# Minibinder design against an AAA+ ATPase domain-containing protein from Pipidae

Target sequence: MADLLVRAVRIMVGSEDLEPSDPPDNPVLLLGPHGSGKSSLLFRAALMAAEEGTGPVVFLSREPLQRLPGGGEKTRDPQLLKRIRFLYPSSLKELLRLISSIHLSSPSPSLIVLDGLERYLIHTCDAADGALVSGLLLDSAAQLHCSLIVSAVLPSEGADGAFLAVERYFPTQCQLFSEGTTEQEKGTYTIHFPPYLTLSVSLNNKPGV

Starting binder sequence: MLEVEFRGKTYYLDPDDEDEVEVYEDDDGGYIYVFEVDDDDDPDKEIAFMFRKDDNGFELLNQFVV

In silico complex, binder last:
């Protein structure tokens, strides 16, 4: 699970020199601001899991994925895409219902991805809501013996109770930092996933990928 | 003609229309039929419908927005 995310990072930065240090099989919370590449990283991890895993990937998001920059033939490979179940729950209630029913799927998934948990934890949600969705995700992944990666946008000011509850449920966290640009080709960003990896990505690190 | 629902809308797909479908051999046997159609609710987006075809007919494998 952490290994999938580390390997996806290596592909995106074009480096094979990054060695994970004993990656755990723990669920991962991927954090970063809007436009930091979270969805692209999650989709690449899903493609890798679809190619390597023994079951399908369940990919949950409120909005459809944008087309990946430089997405080549592999991002459109029907042999891989047939193994990724894209689901678009429009509310926290629908999300919880879908998570509760994943165990009824056949075959059982090898990876569950939730992209953009903050889209479901709206201003009326509290710490109990954050704990419920986090707990249900963790329990479902544990019951199914499958990997789990959840992404979220960090609040810019004052963490709310729901998001603080989510953070407590995910001790293994990967952080993406944007260094003040709207496009990756114009700026630098940092990927911080201790103890597995920490690196900075310089300007124009993604030419033509 | 295949009939599918996505987000409360019904789509009709013609697997015999060679201009509207891409067909691939499925590594797991049979064929994969991929349809990309305009999203009725968002003209800037398309919806992909993926089916497996074998001796038993068509089975929907996946549907997603592209």
């Amino acid at each position: 699970m952490a290994d999938l995310l580390v390997r996806a990072v290596r592909i995106m930065v074009g480096s094979e020199d990054l060695e994970p240090s004993d990656p755990p099989d723990n669920p991962v919370l991927l954090l970063g601001p809007h436009g930091s590449g979270k969805s692209s990283l999650l989709f690449r991890a899903a493609l890798m899991a679809a190619e390597e895993g023994t079951g399908p990937v369940v990919f949950l998001s409120r909005e459809p994925l944008q087309r990946l920059p430089g997405g080549g033939e592999k991002t459109r490979d029907p042999q891989l895409l047939k193994r990724i179940r894209f689901l678009y729950p429009s509310s926290l209630k629908e999300l919880l219902r879908l998570i509760s029913s994943i165990h009824l799927s056949s075959p059982s998934p090898s990876l569950i991805v939730l992209d953009g948990l903050e889209r479901y934890l709206i201003h009326t949600c509290d710490a109990a809501d954050g704990a419920l969705v986090s707990g249900l995700l963790l329990d479902s992944a544990a019951q199914l013996h499958c990997s789990l990666i959840v992404s979220a946008v960090l609040p810019s000011e004052g963490a709310d109770g729901a998001f603080l509850a989510v953070e407590r449920y995910f001790p293994t966290q990967c952080q993406l930092f944007s260094e003040g640009t709207t496009e990756q080709e114009k700026g630098t960003y940092t990927i911080h996933f201790p103890p597995y990896l920490t690196l900075s990505v310089s300007l124009n690190n993604k030419p033509g990928v | 003609m295949l009939e599918v629902e996505f987000r409360g809308k019904t789509y009709y797909l013609d697997p015999d229309d060679e201009d509207e479908v891409e067909v691939y051999e499925d590594d797991d046997g049979g064929y994969i039929y991929v349809f990309e159609v305009d999203d009725d609710d968002d003209p800037d987006k398309e919806i992909a419908f993926m089916f497996r075809k074998d001796d038993n007919g068509f089975e929907l494998l996946n549907q997603f927005v592209v």

All structures and binding outcomes described here were computed predictions, not measurements.

Mutant 1. The binder received D27P, K45I and F64L. D27 had contacted target Q79, partly through a backbone hydrogen bond, K45 had grazed target Q66, and F64 had rested against target L81 and F86. Together, these substitutions would probably have compromised binding. No reliable complex emerged, and no single substitution could be blamed.

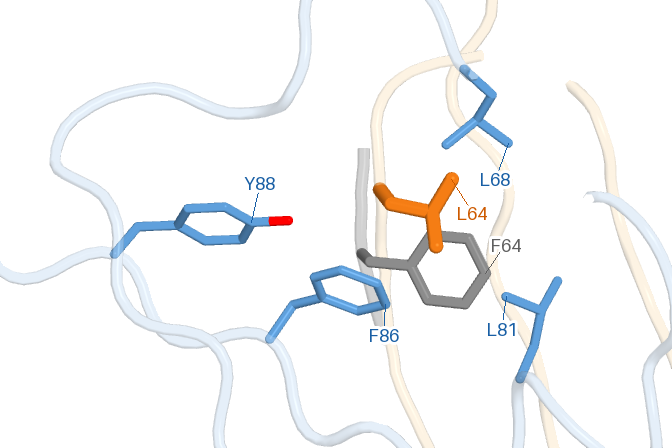
Binder F64L near target L81, F86 and Y88, with the old side chain gray, the new one orange and target residues blue. Here and below, any dashes link polar atoms that lie close in one sampled model; the text follows the consensus of the predictions, so the two can differ.

Mutant 2. Y24H and E25N changed a binder tyrosine lying against target P78 and a glutamate with a backbone hydrogen bond to target Q79. According to the model, the pair left binding about the same. Both contacts survived, suggesting that another ring could cover P78 and that the Q79 bond did not need glutamate.

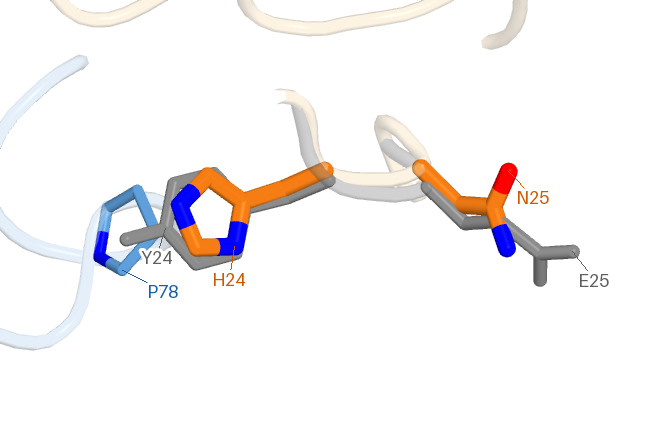
Binder Y24H and E25N with target P78.

Mutant 3. E25P and D27E altered two binder residues that made backbone hydrogen bonds to target Q79. This mutant roughly matched the parent sequence, the best design so far, in predicted binding. Both bonds persisted, and the longer E27 added a salt bridge to target R83 without evident benefit.

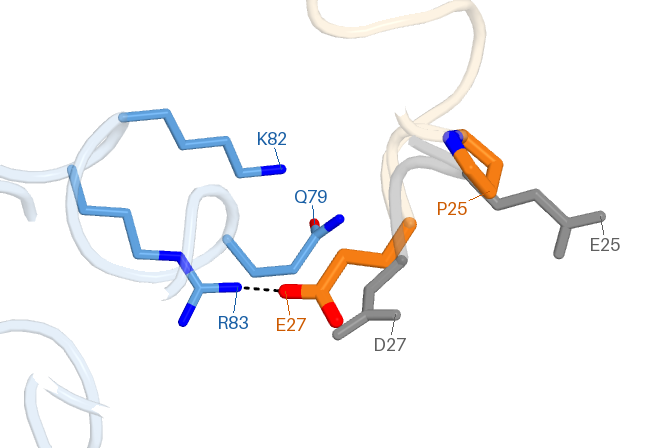
Binder D27E and E25P near target Q79, K82 and R83.

Mutant 4. The substitutions were E25W and V65I. Binder E25 had bonded to target Q79, while V65 had touched target P64 and made a backbone hydrogen bond to target Y88. Predicted binding was on par with the parent sequence. I65 kept the P64 contact but lost the Y88 bond. W25 still bonded to Q79, so this backbone interaction appeared indifferent to the side chain.

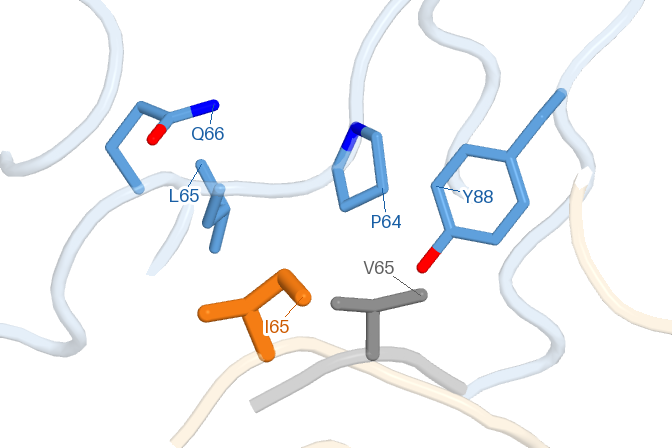
Binder V65I near target P64, L65 and Y88.

Mutant 5. E36L and L61P replaced a binder glutamate at the fringe of target R76 and a leucine lying against target K82. Binding would probably have been severely compromised, and the model found no dependable pose. Proline lacks a backbone NH and may have distorted the binder's last strand, although E36L could also have contributed.

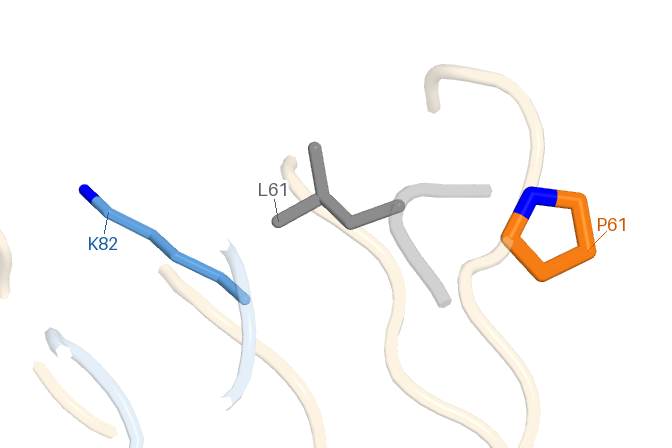
Binder L61P beside target K82, laid onto the earlier design's pose.

Mutant 6. D27A and F64P replaced the binder aspartate touching target Q79 and the phenylalanine covering target L81 and F86. The model indicated a large decrease in binding and could not place the binder with confidence. Proline in that same strand plausibly cost both backbone regularity and hydrophobic contact, but its effect was not isolated.

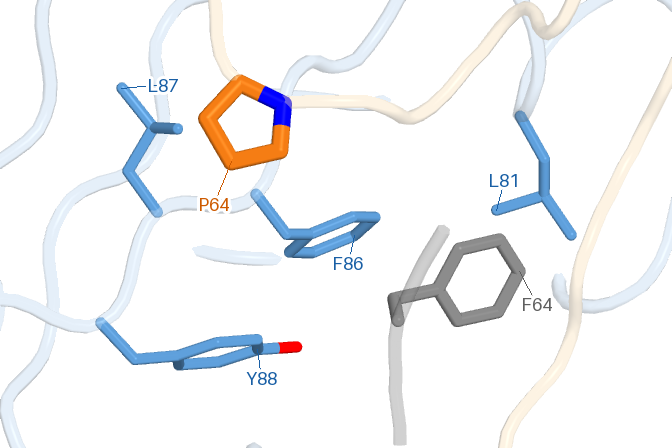
Binder F64P near target L81 and F86, laid onto the earlier design's pose.

Mutant 7. The binder received R7E, I32V and E36Y. R7 had brushed target R62, P64 and Y88, I32 had pressed against target P78, and E36 had skimmed target R76. The mutant was predicted to underperform the parent sequence and had no reliable pose. The shorter valine may have covered P78 less well, though the charge changes were also candidates.

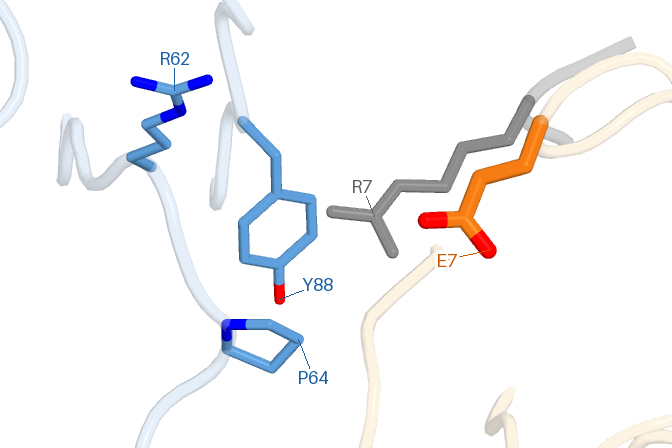
Binder R7E near target R62, P64 and Y88, laid onto the earlier design's pose.

Mutant 8. F6I and F64L exchanged two binder rings, one against target Y88 and the other against target L81 and F86, for aliphatic side chains. Predicted binding was looser than for the parent sequence, and the pose was uncertain. Shrinking both at once may have left too little hydrophobic contact here.

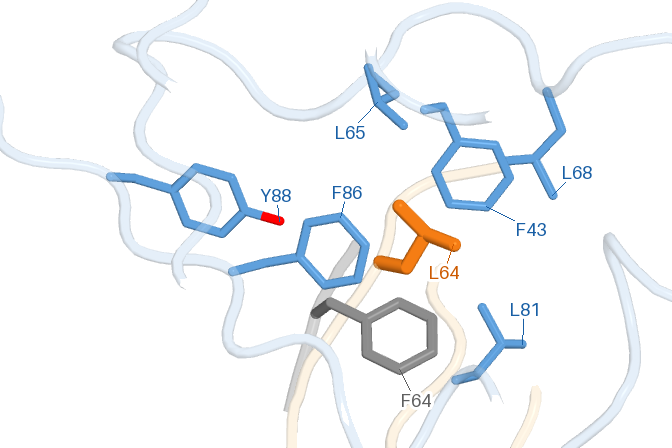
Binder F64L near target L65, L81, F86 and Y88.

Mutant 9. Y24F removed the hydroxyl from the binder ring on target P78, and D42W replaced a loop residue with no lasting target contact. Binding would probably have improved, and this mutant became the parent sequence. F24 stayed on P78, W42 settled against target P64 and Y88, and binder V65 gained contact with Y88. The broad indole on a proline and an aromatic ring was the likelier source of the gain, though it was not tested alone.

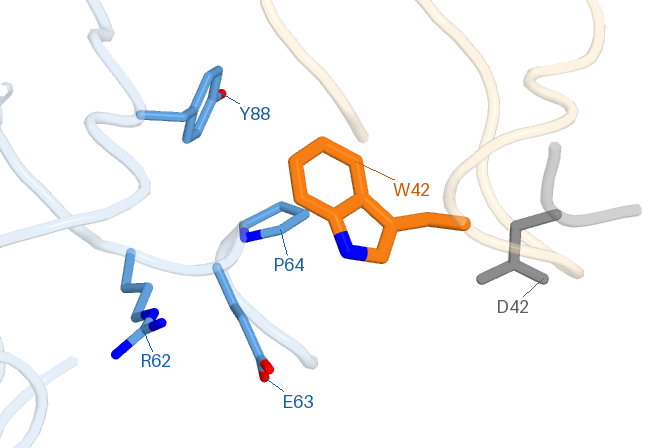
Binder D42W near target P64 and Y88.

Mutant 10. W42I and N62M replaced that tryptophan and a binder asparagine hydrogen-bonded to the backbone of target L81 and I84. Modelled binding decreased sharply, with no credible pose. Methionine cannot reproduce the amide's hydrogen bonds, and isoleucine offers less surface than tryptophan, so either loss could have mattered.

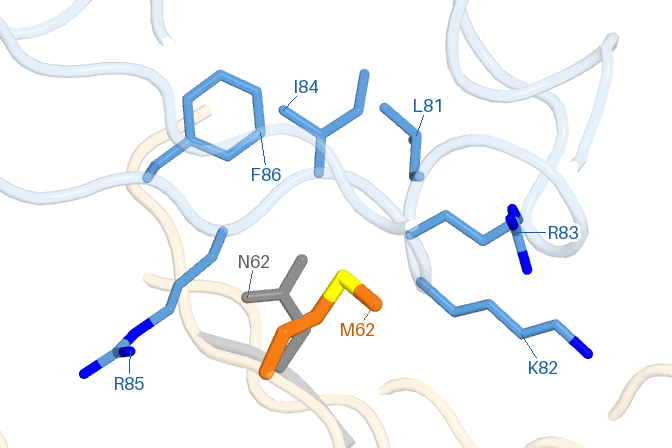
Binder N62M near target L81 and I84, laid onto the earlier design's pose.

Mutant 11. D26Q neutralized a binder aspartate salt-bridged to target K82, and E36K reversed a charge that had no stable contact in this parent sequence. The mutant fell far short of the parent in predicted binding and was not reliably placed. Losing the bridge and making the binder more positive probably both suited this basic surface poorly.

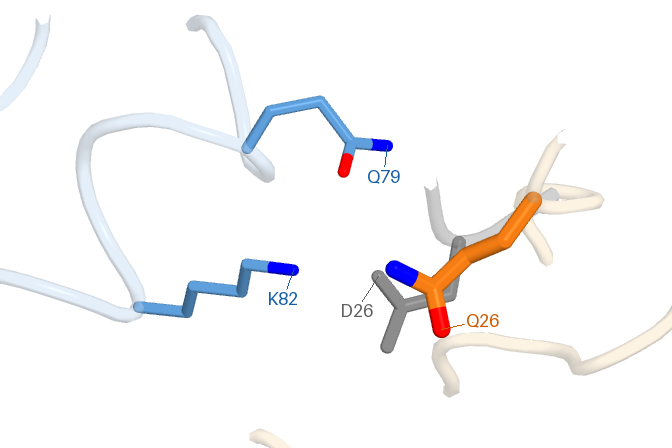
Binder D26Q near target Q79 and K82, laid onto the earlier design's pose.

Mutant 12. The substitutions were F24Y, F64L and V66Q. Binder F24 had touched target P78, F64 had covered target L81 and F86, and V66 had lacked a regular partner. Predicted binding was tighter, making this the new parent sequence. The restored Y24 remained on P78, L64 met target L65 and F86, and binder Q66 lay along target L65 and R67. Binder K45 also reached target P64, N62 touched F86, and E46 formed a salt bridge with R67. The wider interface probably explained the gain. F64L had also appeared in mutants 1 and 8, so its value may have depended on the accompanying residues.

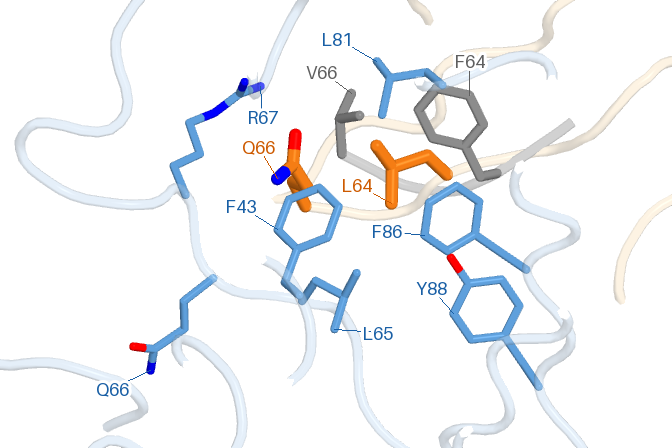
Binder F64L and V66Q near target L65, R67, L81 and F86.

Mutant 13. The binder received M50F, Q63Y and L64I. M50 had touched target P78, L81 and K82, Q63 had made a backbone hydrogen bond to target Y88, and L64 had contacted target L65 and F86. Binding would probably have been greatly compromised. F50 lost K82, I64 lost L65, and Y63 lost the Y88 bond, only grazing target F86 and L87. Binder K45 traded its P64 contact for a hydrogen bond to the target L65 backbone, while the E46–R67 bridge and N62–F86 contact disappeared. The rigid rings and branched isoleucine may have shifted the binder's fit.

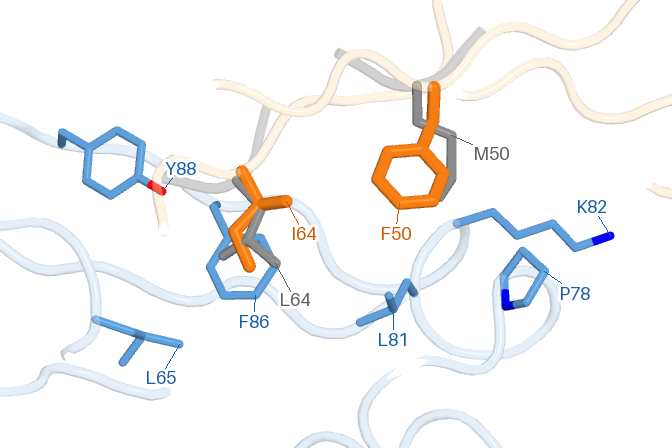
Binder M50F and L64I near target L65, P78, L81, K82 and F86.

Mutant 14. The substitutions were I32H, N62L and Q66D. Binder I32 had touched target P78, N62 had bonded to the target L81 and I84 backbone and touched F86, and Q66 had lain along target L65 and R67. The model showed a steep decrease in binding and no trustworthy pose. As in mutant 10, a nonpolar residue at binder position 62 could not supply the hydrogen bonds, though the other substitutions may have shared the blame.

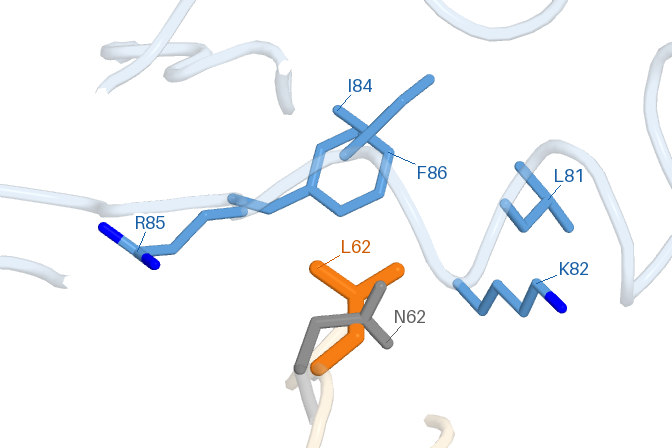
Binder N62L near target L81, I84 and F86, laid onto the earlier design's pose.

Mutant 15. I32L and Q63E changed the binder isoleucine on target P78 and the glutamine with a backbone hydrogen bond to target Y88. The mutant outperformed the parent sequence in predicted binding and was kept. L32 reached target K82 as well as P78, E63 retained the Y88 bond, and binder M50 lost contact with target L81. Leucine's reach or the added negative charge may have helped.

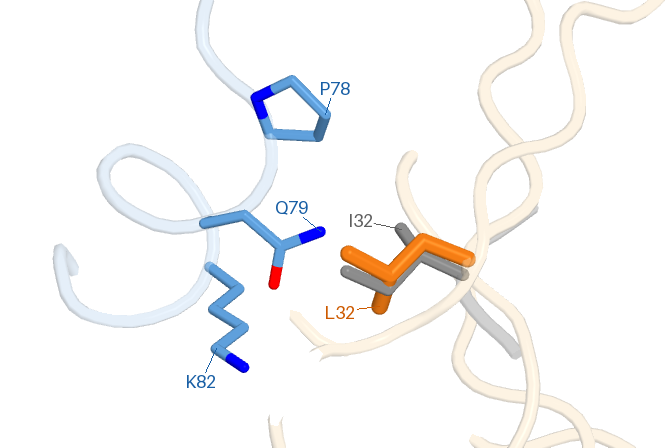
Binder I32L near target P78, Q79 and K82.

Mutant 15 was the best design overall, carrying I32L, D42W, Q63E, F64L and V66Q. Its interface was modelled with confidence, and its predicted binding was far better than that of the starting binder.

Final binder sequence: MLEVEFRGKTYYLDPDDEDEVEVYEDDDGGYLYVFEVDDDDWPDKEIAFMFRKDDNGFELLNELVQ

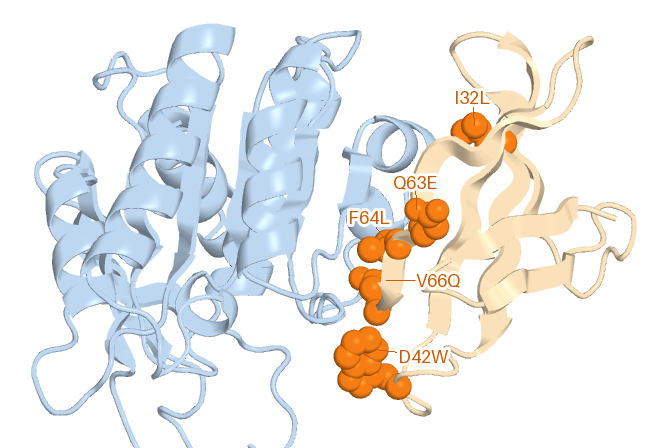
The final complex, with the target pale blue, the binder pale orange and side chains that differ from the start as orange spheres.

The predictions favored hydrophobic cover on two parts of this target. Around target P78 and K82, that meant a ring at binder position 24, leucine at 32 and flexible methionine at 50. Across target P64, L65, L81, F86 and Y88, it meant binder F6, W42, L64 and V65, with Q66 extending the contact to target R67.

The favored polar contacts were binder N62 bonding to the target L81 and I84 backbone, acidic D26 and D28 facing target K82, and E46 facing target R67. Binder positions 25, 27 and 63 hydrogen-bonded through the backbone, and position 25 accepted very different side chains.

The predictions disfavored mutants with proline at binder position 61 or 64, a nonpolar residue at 62, a neutralized D26, any tested replacement of E36, or added rings at 50 and 63. Each of these came with other substitutions, so their individual costs remained inferences.